Mutating a minibinder against a DUF1488 domain

The target is a DUF1488 domain-containing protein from Pararobbsia alpina.

Target sequence: MNIKLSTEPTLSGDGQFLEFVTEVNGREVRCALAREALETWFWVPPDAALSRLTRAYLDGSKRIAVVLERRIVKQAAEPVVLRAEHFSG

Starting binder sequence: MSEEEREKEADLRALARYIRRYYETGGRGPQYSPENYREAVEYFRSRYGDEVLEFVAEAEAEARAELA

A model of the two together, with the target as the first chain:
Amino acid sequence: MNIKLSTEPTLSGDGQFLEFVTEVNGREVRCALAREALETWFWVPPDAALSRLTRAYLDGSKRIAVVLERRIVKQAAEPVVLRAEHFSG
Amino acid sequence: MSEEEREKEADLRALARYIRRYYETGGRGPQYSPENYREAVEYFRSRYGDEVLEFVAEAEAEARAELA
Repeated sequence: MNIKLSTEPTLSGDGQFLEFVTEVNGREVRCALAREALETWFWVPPDAALSRLTRAYLDGSKRIAVVLERRIVKQAAEPVVLRAEHFSG
Repeated sequence: MSEEEREKEADLRALARYIRRYYETGGRGPQYSPENYREAVEYFRSRYGDEVLEFVAEAEAEARAELA
């Protein structure tokens, strides 16, 4: 599966998700990465601004892509949601 | 204080809390494995330089003392 993560994620209206788009085998898929996953697995401090969340997302993109690949197989509906529990293996 | 300085202080505070939790859990659990601990330290060292290693040593000493 060939996954390409967007470089310009946005923050959800409630601030609890980093929203982004991925291209999976030529198809666009809307995704959401929980702030808590970034805090738990990517050492983001609480209440971090979009710029810091974006840095963690970009720095962790390989790991995020691996987890996303697994989630896309299991979740039919968009957005495909990544939570902290999905990173534990 | 600049935004960059605030971000660094927040990051180092988060790292200190992570180190404390690592010692409290005995290096057990998925996010507190020795491997993930090394990755955390290297992530911040690559961002903020080798001064992070001194910060880590100090935080580790503090964590051990609190659990003694």

All structures here are computed, and each effect on binding is a judgement drawn from a predicted interface, not a measurement.

The first design changes the binder's alanine 10 to valine and aspartate 11 to methionine, and it ranks far lower than the starting sequence. In the starting binder's first helix, Ala10 rests against the target's Pro45, while Asp11 forms salt bridges with the target's Arg52 and Arg55. The mutant cannot be placed reliably on the target. Crowding at the proline or loss of the negative charge could be responsible.

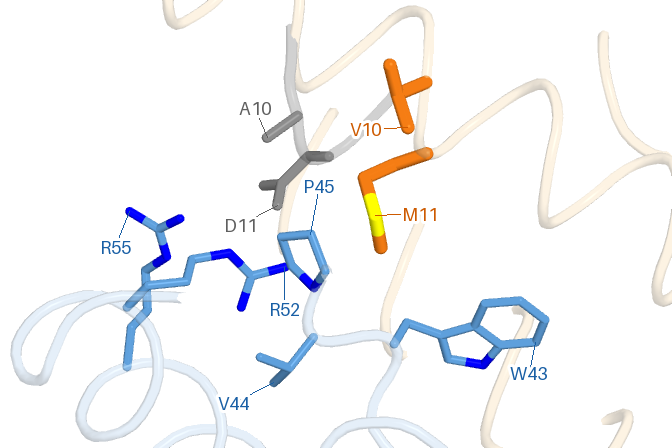
Alanine 10 to valine and aspartate 11 to methionine near the target's Pro45, Arg52 and Arg55, with old side chains gray, new ones orange and target residues blue. Only one of the repeated predictions is pictured each time, with dashes for its possible hydrogen bonds; a bond that most other predictions lack is treated as absent in the text.

Changing glutamate 7 to histidine, alanine 40 to leucine, phenylalanine 44 to tyrosine and tyrosine 48 to aspartate is predicted to be severely damaging. Originally, Glu7 lies against the target's Arg52 and pairs with its Arg55, which Tyr48 only grazes. Ala40 and Phe44, in the second helix, both meet the target's Trp43. No dependable complex emerges, perhaps because a salt bridge is removed just as bulk is added around the tryptophan.

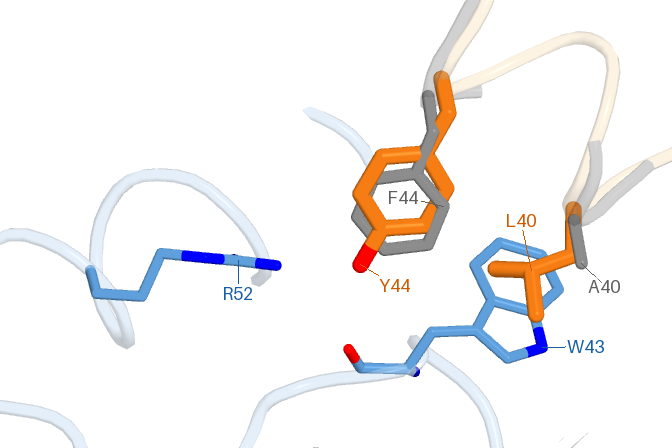
Phenylalanine 44 to tyrosine and alanine 40 to leucine, laid onto the earlier pose beside the target's Trp43 and Arg52.

With tyrosine 18 changed to phenylalanine and asparagine 36 to aspartate, the modelled interaction gets stronger, and this design becomes the running best. Phe18 keeps the tyrosine's contact with the target's Trp43 while shedding a hydroxyl, which may suit a nonpolar surface. Position 36 remains at the fringe, brushing the target's Trp41 and Trp43 where it had brushed Trp43 and Arg63. The binder's Pro30 also loses contact with the target's Ser88. Neither mutation can be credited alone.

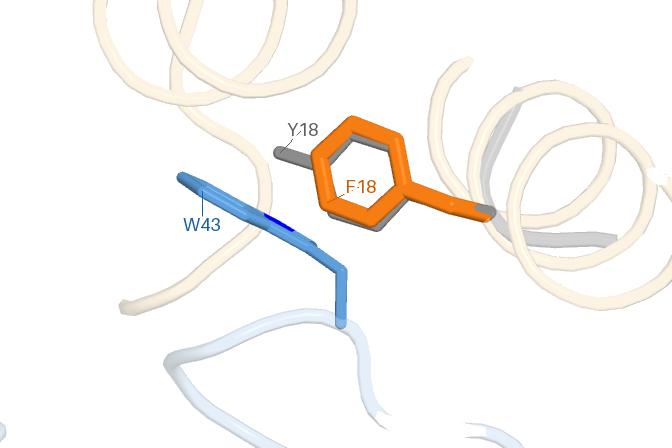
Tyrosine 18 to phenylalanine beside the target's Trp43.

Next, mutating glutamine 31 to proline is predicted to strengthen binding, and the mutation is carried forward. This loop position lies against the target's Thr40 and Trp41 both before and after, so new partners do not explain the gain. Proline restricts the backbone and offers a nonpolar ring, and either property might help the loop settle against a tryptophan.

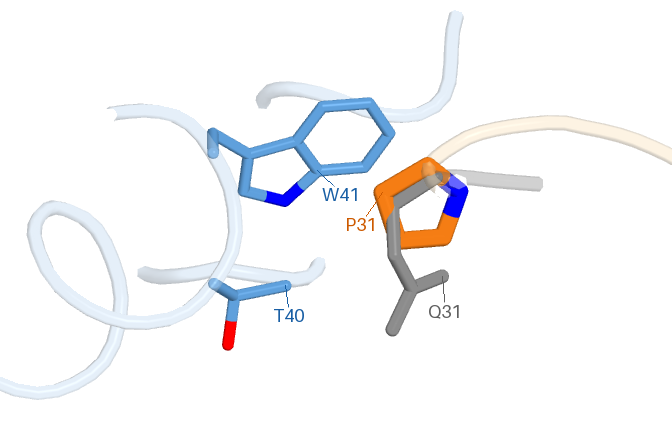
Glutamine 31 to proline beside the target's Thr40 and Trp41.

A design with arginine 17 to phenylalanine and glutamate 39 to glycine underperforms the running best in silico. Arg17 only skims the target's Pro46, and Phe17 finds no lasting partner. Glu39 lies along the target's Trp43, which glycine scarcely reaches. A plausible reading is that position 39 needs a side chain to cover the ring, though glycine may also loosen the helix and Phe17 may contribute.

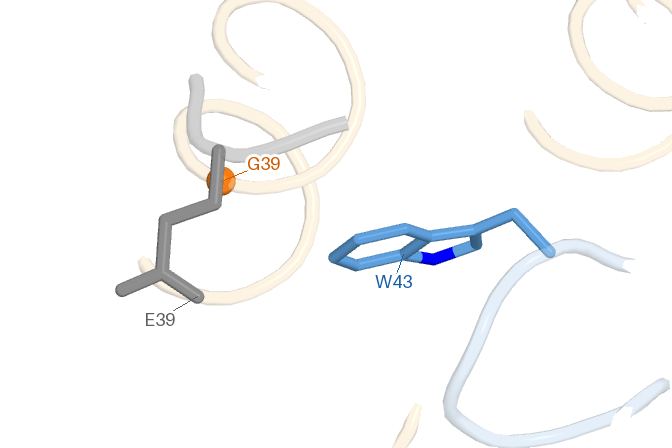
Glutamate 39 to glycine beside the target's Trp43.

When aspartate 36 goes to methionine and tyrosine 37 to isoleucine, the modelled interaction gets weaker. Yet Met36 settles against the target's Trp41 and Trp43, where aspartate made only glancing contact, and the binder's Pro30 regains the target's Ser88. Position 37 has no consistent contact in either form. The contacts do not explain the decline, although replacing Tyr37 could disturb the binder's own fold.

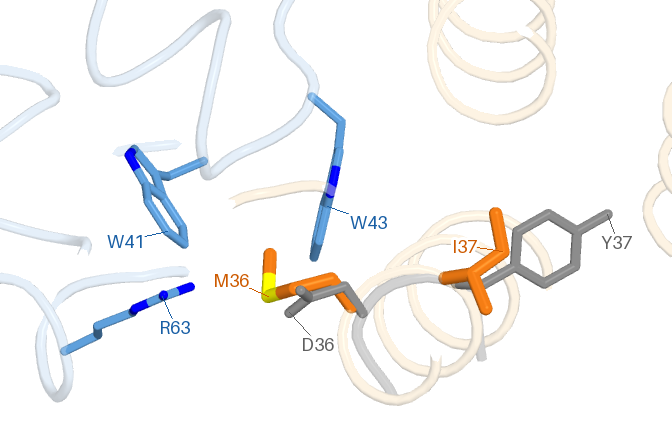
Aspartate 36 to methionine and tyrosine 37 to isoleucine, with the target's Trp41, Trp43 and Arg63.

Alanine 10 to phenylalanine, made alone, is predicted to weaken binding sharply. Alanine fits against the target's Pro45, whereas the much larger ring hardly touches it. The likely lesson is that the helix passes close to the target here and leaves room only for a small residue, which also fits the earlier design containing valine.

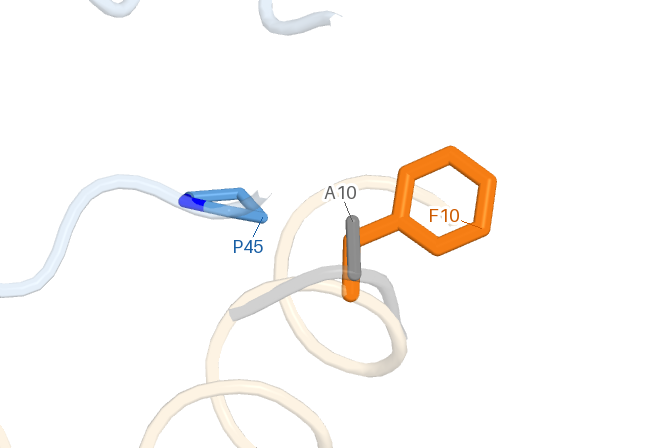
Alanine 10 to phenylalanine beside the target's Pro45.

The next design combines alanine 14 to valine, aspartate 36 to methionine, alanine 61 to arginine and leucine 67 to valine. It outperforms the running best in silico and replaces it. Ala14 touches the target's Pro45, and valine extends that contact to Trp43. Met36 again reaches the target's Trp41 and Trp43, while positions 61 and 67, in the third helix, stay clear of the interface. Fuller nonpolar packing is a reasonable explanation, though no mutation is isolated. Methionine is evidently acceptable at 36, which casts suspicion on Ile37 in the earlier pair.

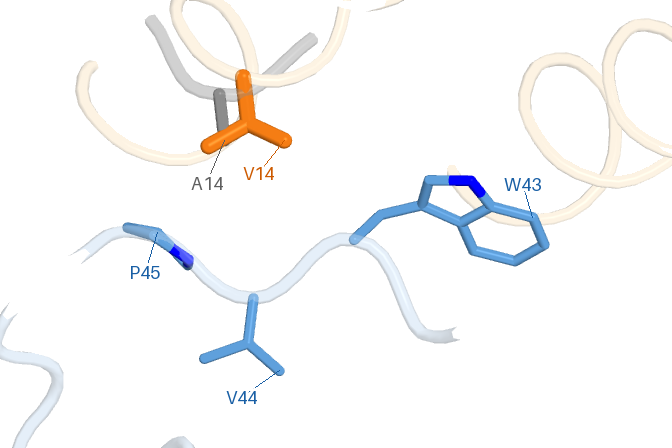
Alanine 14 to valine beside the target's Trp43, Val44 and Pro45.

Mutating phenylalanine 18 to alanine, tyrosine 43 to arginine, arginine 47 to methionine and tyrosine 48 to arginine gives a design that ranks far lower. In the running best, the binder's Phe18 and Tyr43 both press on the target's Trp43, and Tyr43 also meets the target's Asp59 and hydrogen bonds to it. The binder's Arg47 lies against the similarly charged Arg55 of the target, with Tyr48 just in reach. The mutant has no trustworthy bound arrangement. Stripping aromatic rings from around the tryptophan probably outweighs any relief of charge repulsion at 47.

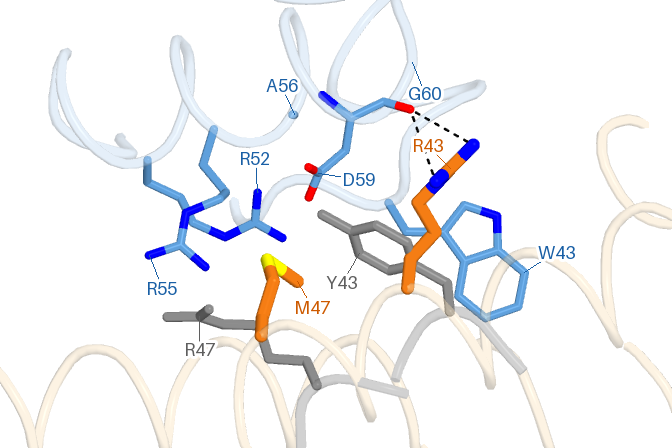
Tyrosine 43 to arginine and arginine 47 to methionine near the target's Trp43, Arg52, Arg55 and Asp59.

Glutamate 24 to arginine is predicted to be tolerated, with essentially no change, and the running best stands. Neither side chain makes lasting contact with the target, which probably explains why even a charge reversal matters so little.

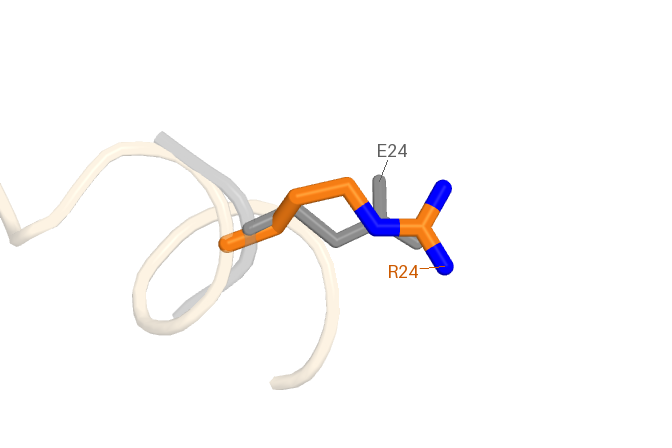
Glutamate 24 to arginine, with no target residue near enough to be drawn.

Together, glutamate 7 to methionine and phenylalanine 18 to glutamine are predicted to weaken binding. Met7 still lies against the target's Arg52 but cannot form the salt bridge with Arg55. Gln18 retains only a faint touch on the target's Trp43. Both an ionic pair and an aromatic contact are given up, and either loss could account for the result.

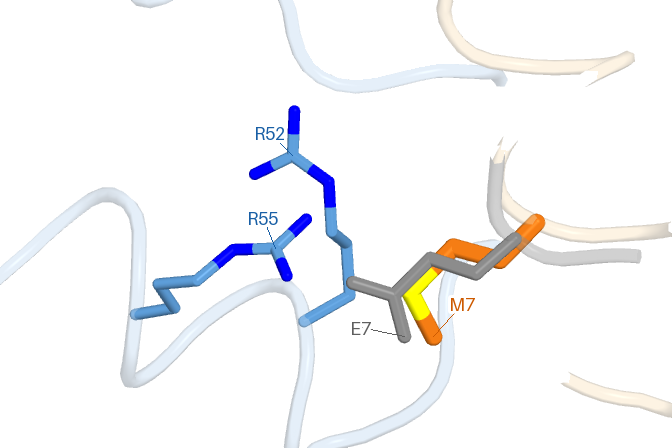
Glutamate 7 to methionine beside the target's Arg52 and Arg55.

With phenylalanine 44 to glycine as the only mutation, the modelled interaction gets much weaker. The ring that lay against the target's Trp43 is gone, and the binder's position on the target becomes uncertain. Phe44 therefore appears central, whether through that contact, through support of its own helix, or both.

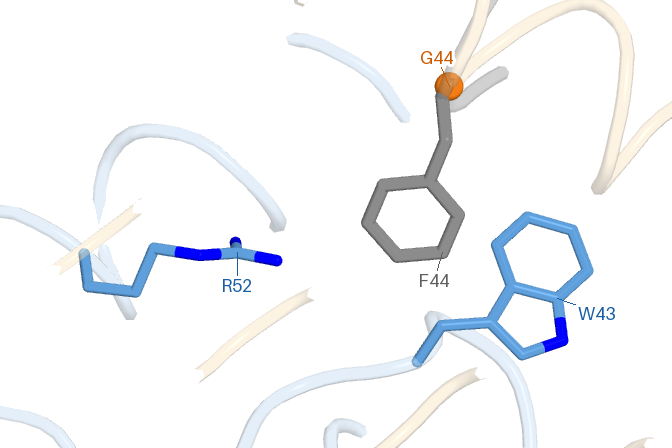
Phenylalanine 44 to glycine, laid onto the earlier pose beside the target's Trp43 and Arg52.

A design carrying glutamate 9 to alanine ranks about level with the running best and is not kept. Although position 9 adjoins the sensitive Ala10, neither residue there engages the target steadily. Neighbours in a helix point in different directions, so they can differ greatly in importance.

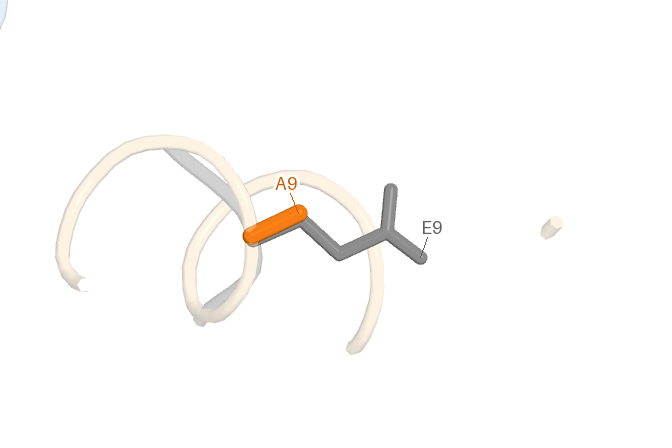
Glutamate 9 to alanine, with no target residue near enough to be drawn.

Proline 30 to glutamate, paired with alanine 40 to proline, underperforms by a wide margin in silico. Glu30 gives up the proline's contact with the target's Trp41. Pro40 still touches the target's Trp43, but proline lacks the backbone amide hydrogen that a helix needs. Nearby, the binder's Met36 leaves that tryptophan and its Glu39 loses a salt bridge to the target's Arg63, suggesting a distorted second helix. A new salt bridge from the binder's Glu7 to the target's Arg52 does not compensate.

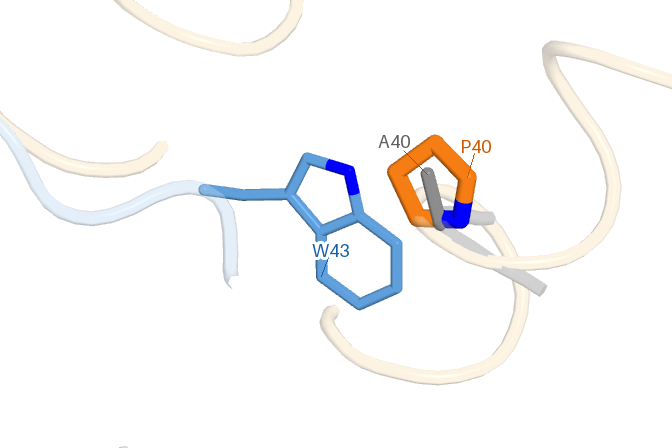
Alanine 40 to proline beside the target's Trp43.

Changing alanine 10 to arginine and aspartate 11 to tyrosine is predicted to be highly damaging. The close fit to the target's Pro45 and the ionic pairing with its Arg52 and Arg55 give way to a complex that cannot be modelled with confidence. Crowding at 10 may again suffice, and the pair also makes the binder more positive opposite the target's arginines.

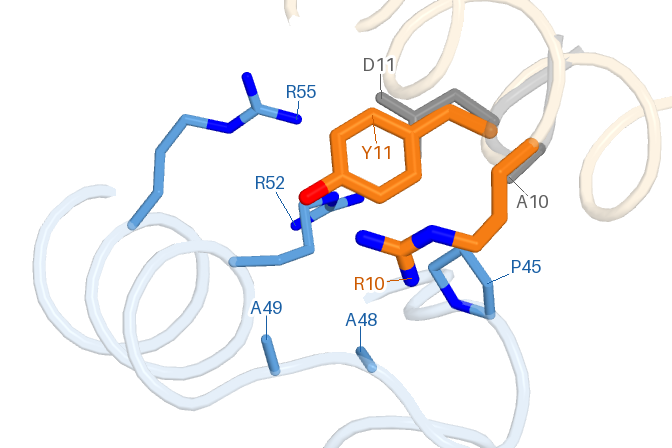
Aspartate 11 to tyrosine and alanine 10 to arginine, laid onto the earlier pose near the target's Pro45, Arg52 and Arg55.

Glycine 29 to threonine with glutamate 39 to glutamine is predicted to be advantageous, and both mutations enter the running best. Gln39 keeps the contact with the target's Trp43 but gives up the salt bridge to Arg63, so that bridge appears dispensable. Position 29 has no steady partner before or after. The contacts leave the gain unexplained, although threonine might make the loop less flexible.

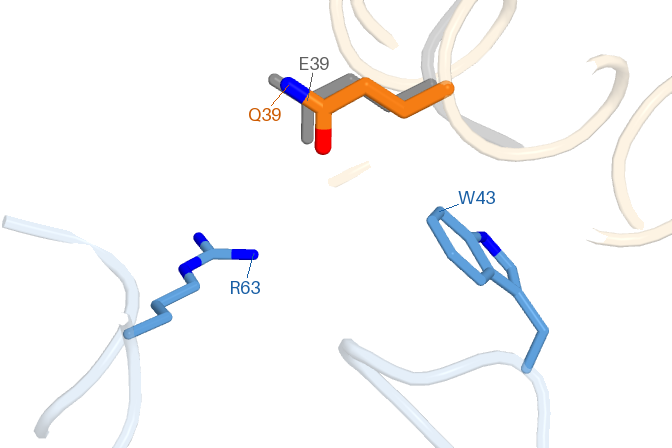
Glutamate 39 to glutamine beside the target's Trp43 and Arg63.

Mutating proline 31 to valine and glutamine 39 to valine leaves the modelled interaction about as strong as before, and the running best is retained. Val31 keeps the contacts with the target's Thr40 and Trp41, and Val39 keeps that with Trp43. The binder's Asp11 picks up a salt bridge to the target's Arg55 without a net benefit. Both mutated positions seem to accept different side chains that cover the same surface.

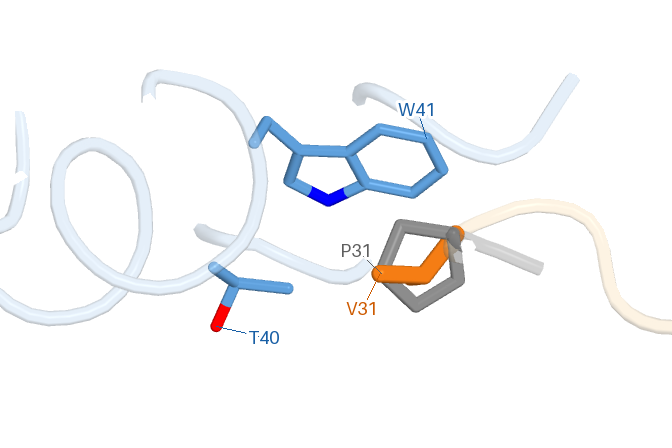
Proline 31 to valine beside the target's Thr40 and Trp41.

The best design overall is the one that introduced Thr29 and Gln39, and it also carries Val14, Phe18, Pro31, Met36, Arg61 and Val67. It ranks far higher than the starting binder, and its interface is predicted with confidence.

Final binder sequence: MSEEEREKEADLRVLARFIRRYYETGGRTPPYSPEMYRQAVEYFRSRYGDEVLEFVAEAEREARAEVA

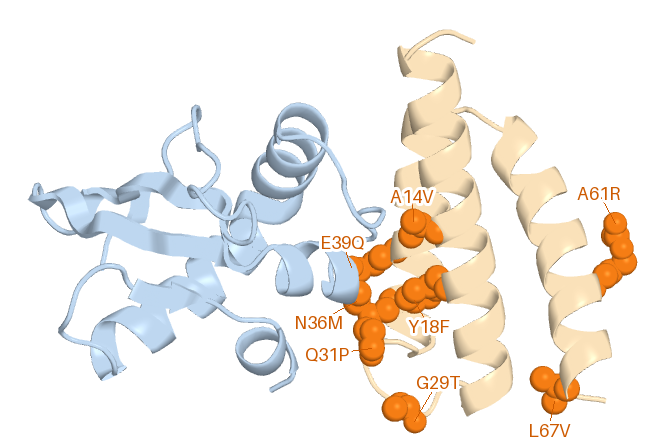
The final complex, with the target pale blue, the binder pale orange and side chains that differ from the start as orange spheres.

For this target, the predictions favor a largely nonpolar enclosure around its Trp43. The binder supplies aromatic rings at 18, 43 and 44, with Tyr43 also hydrogen bonding to the target's Asp59. Val14, Met36 and a small Ala40 complete the enclosure, along with a side chain at 39 that need not be charged. The target's Trp41 is covered by the binder's Pro30 and a compact proline or valine at 31, and its Pro45 is best met by alanine at 10. Acidic residues at 7 and 11 suit the target's Arg52 and Arg55, although neither was tested alone.

The predictions argue against bulk at binder position 10 and glycine at 44. With less certainty, since the mutations came in groups, they also discourage removing the other aromatic rings or the acids at 7 and 11, replacing Pro30 or Tyr37, and putting glycine at 39 or leucine or proline at 40.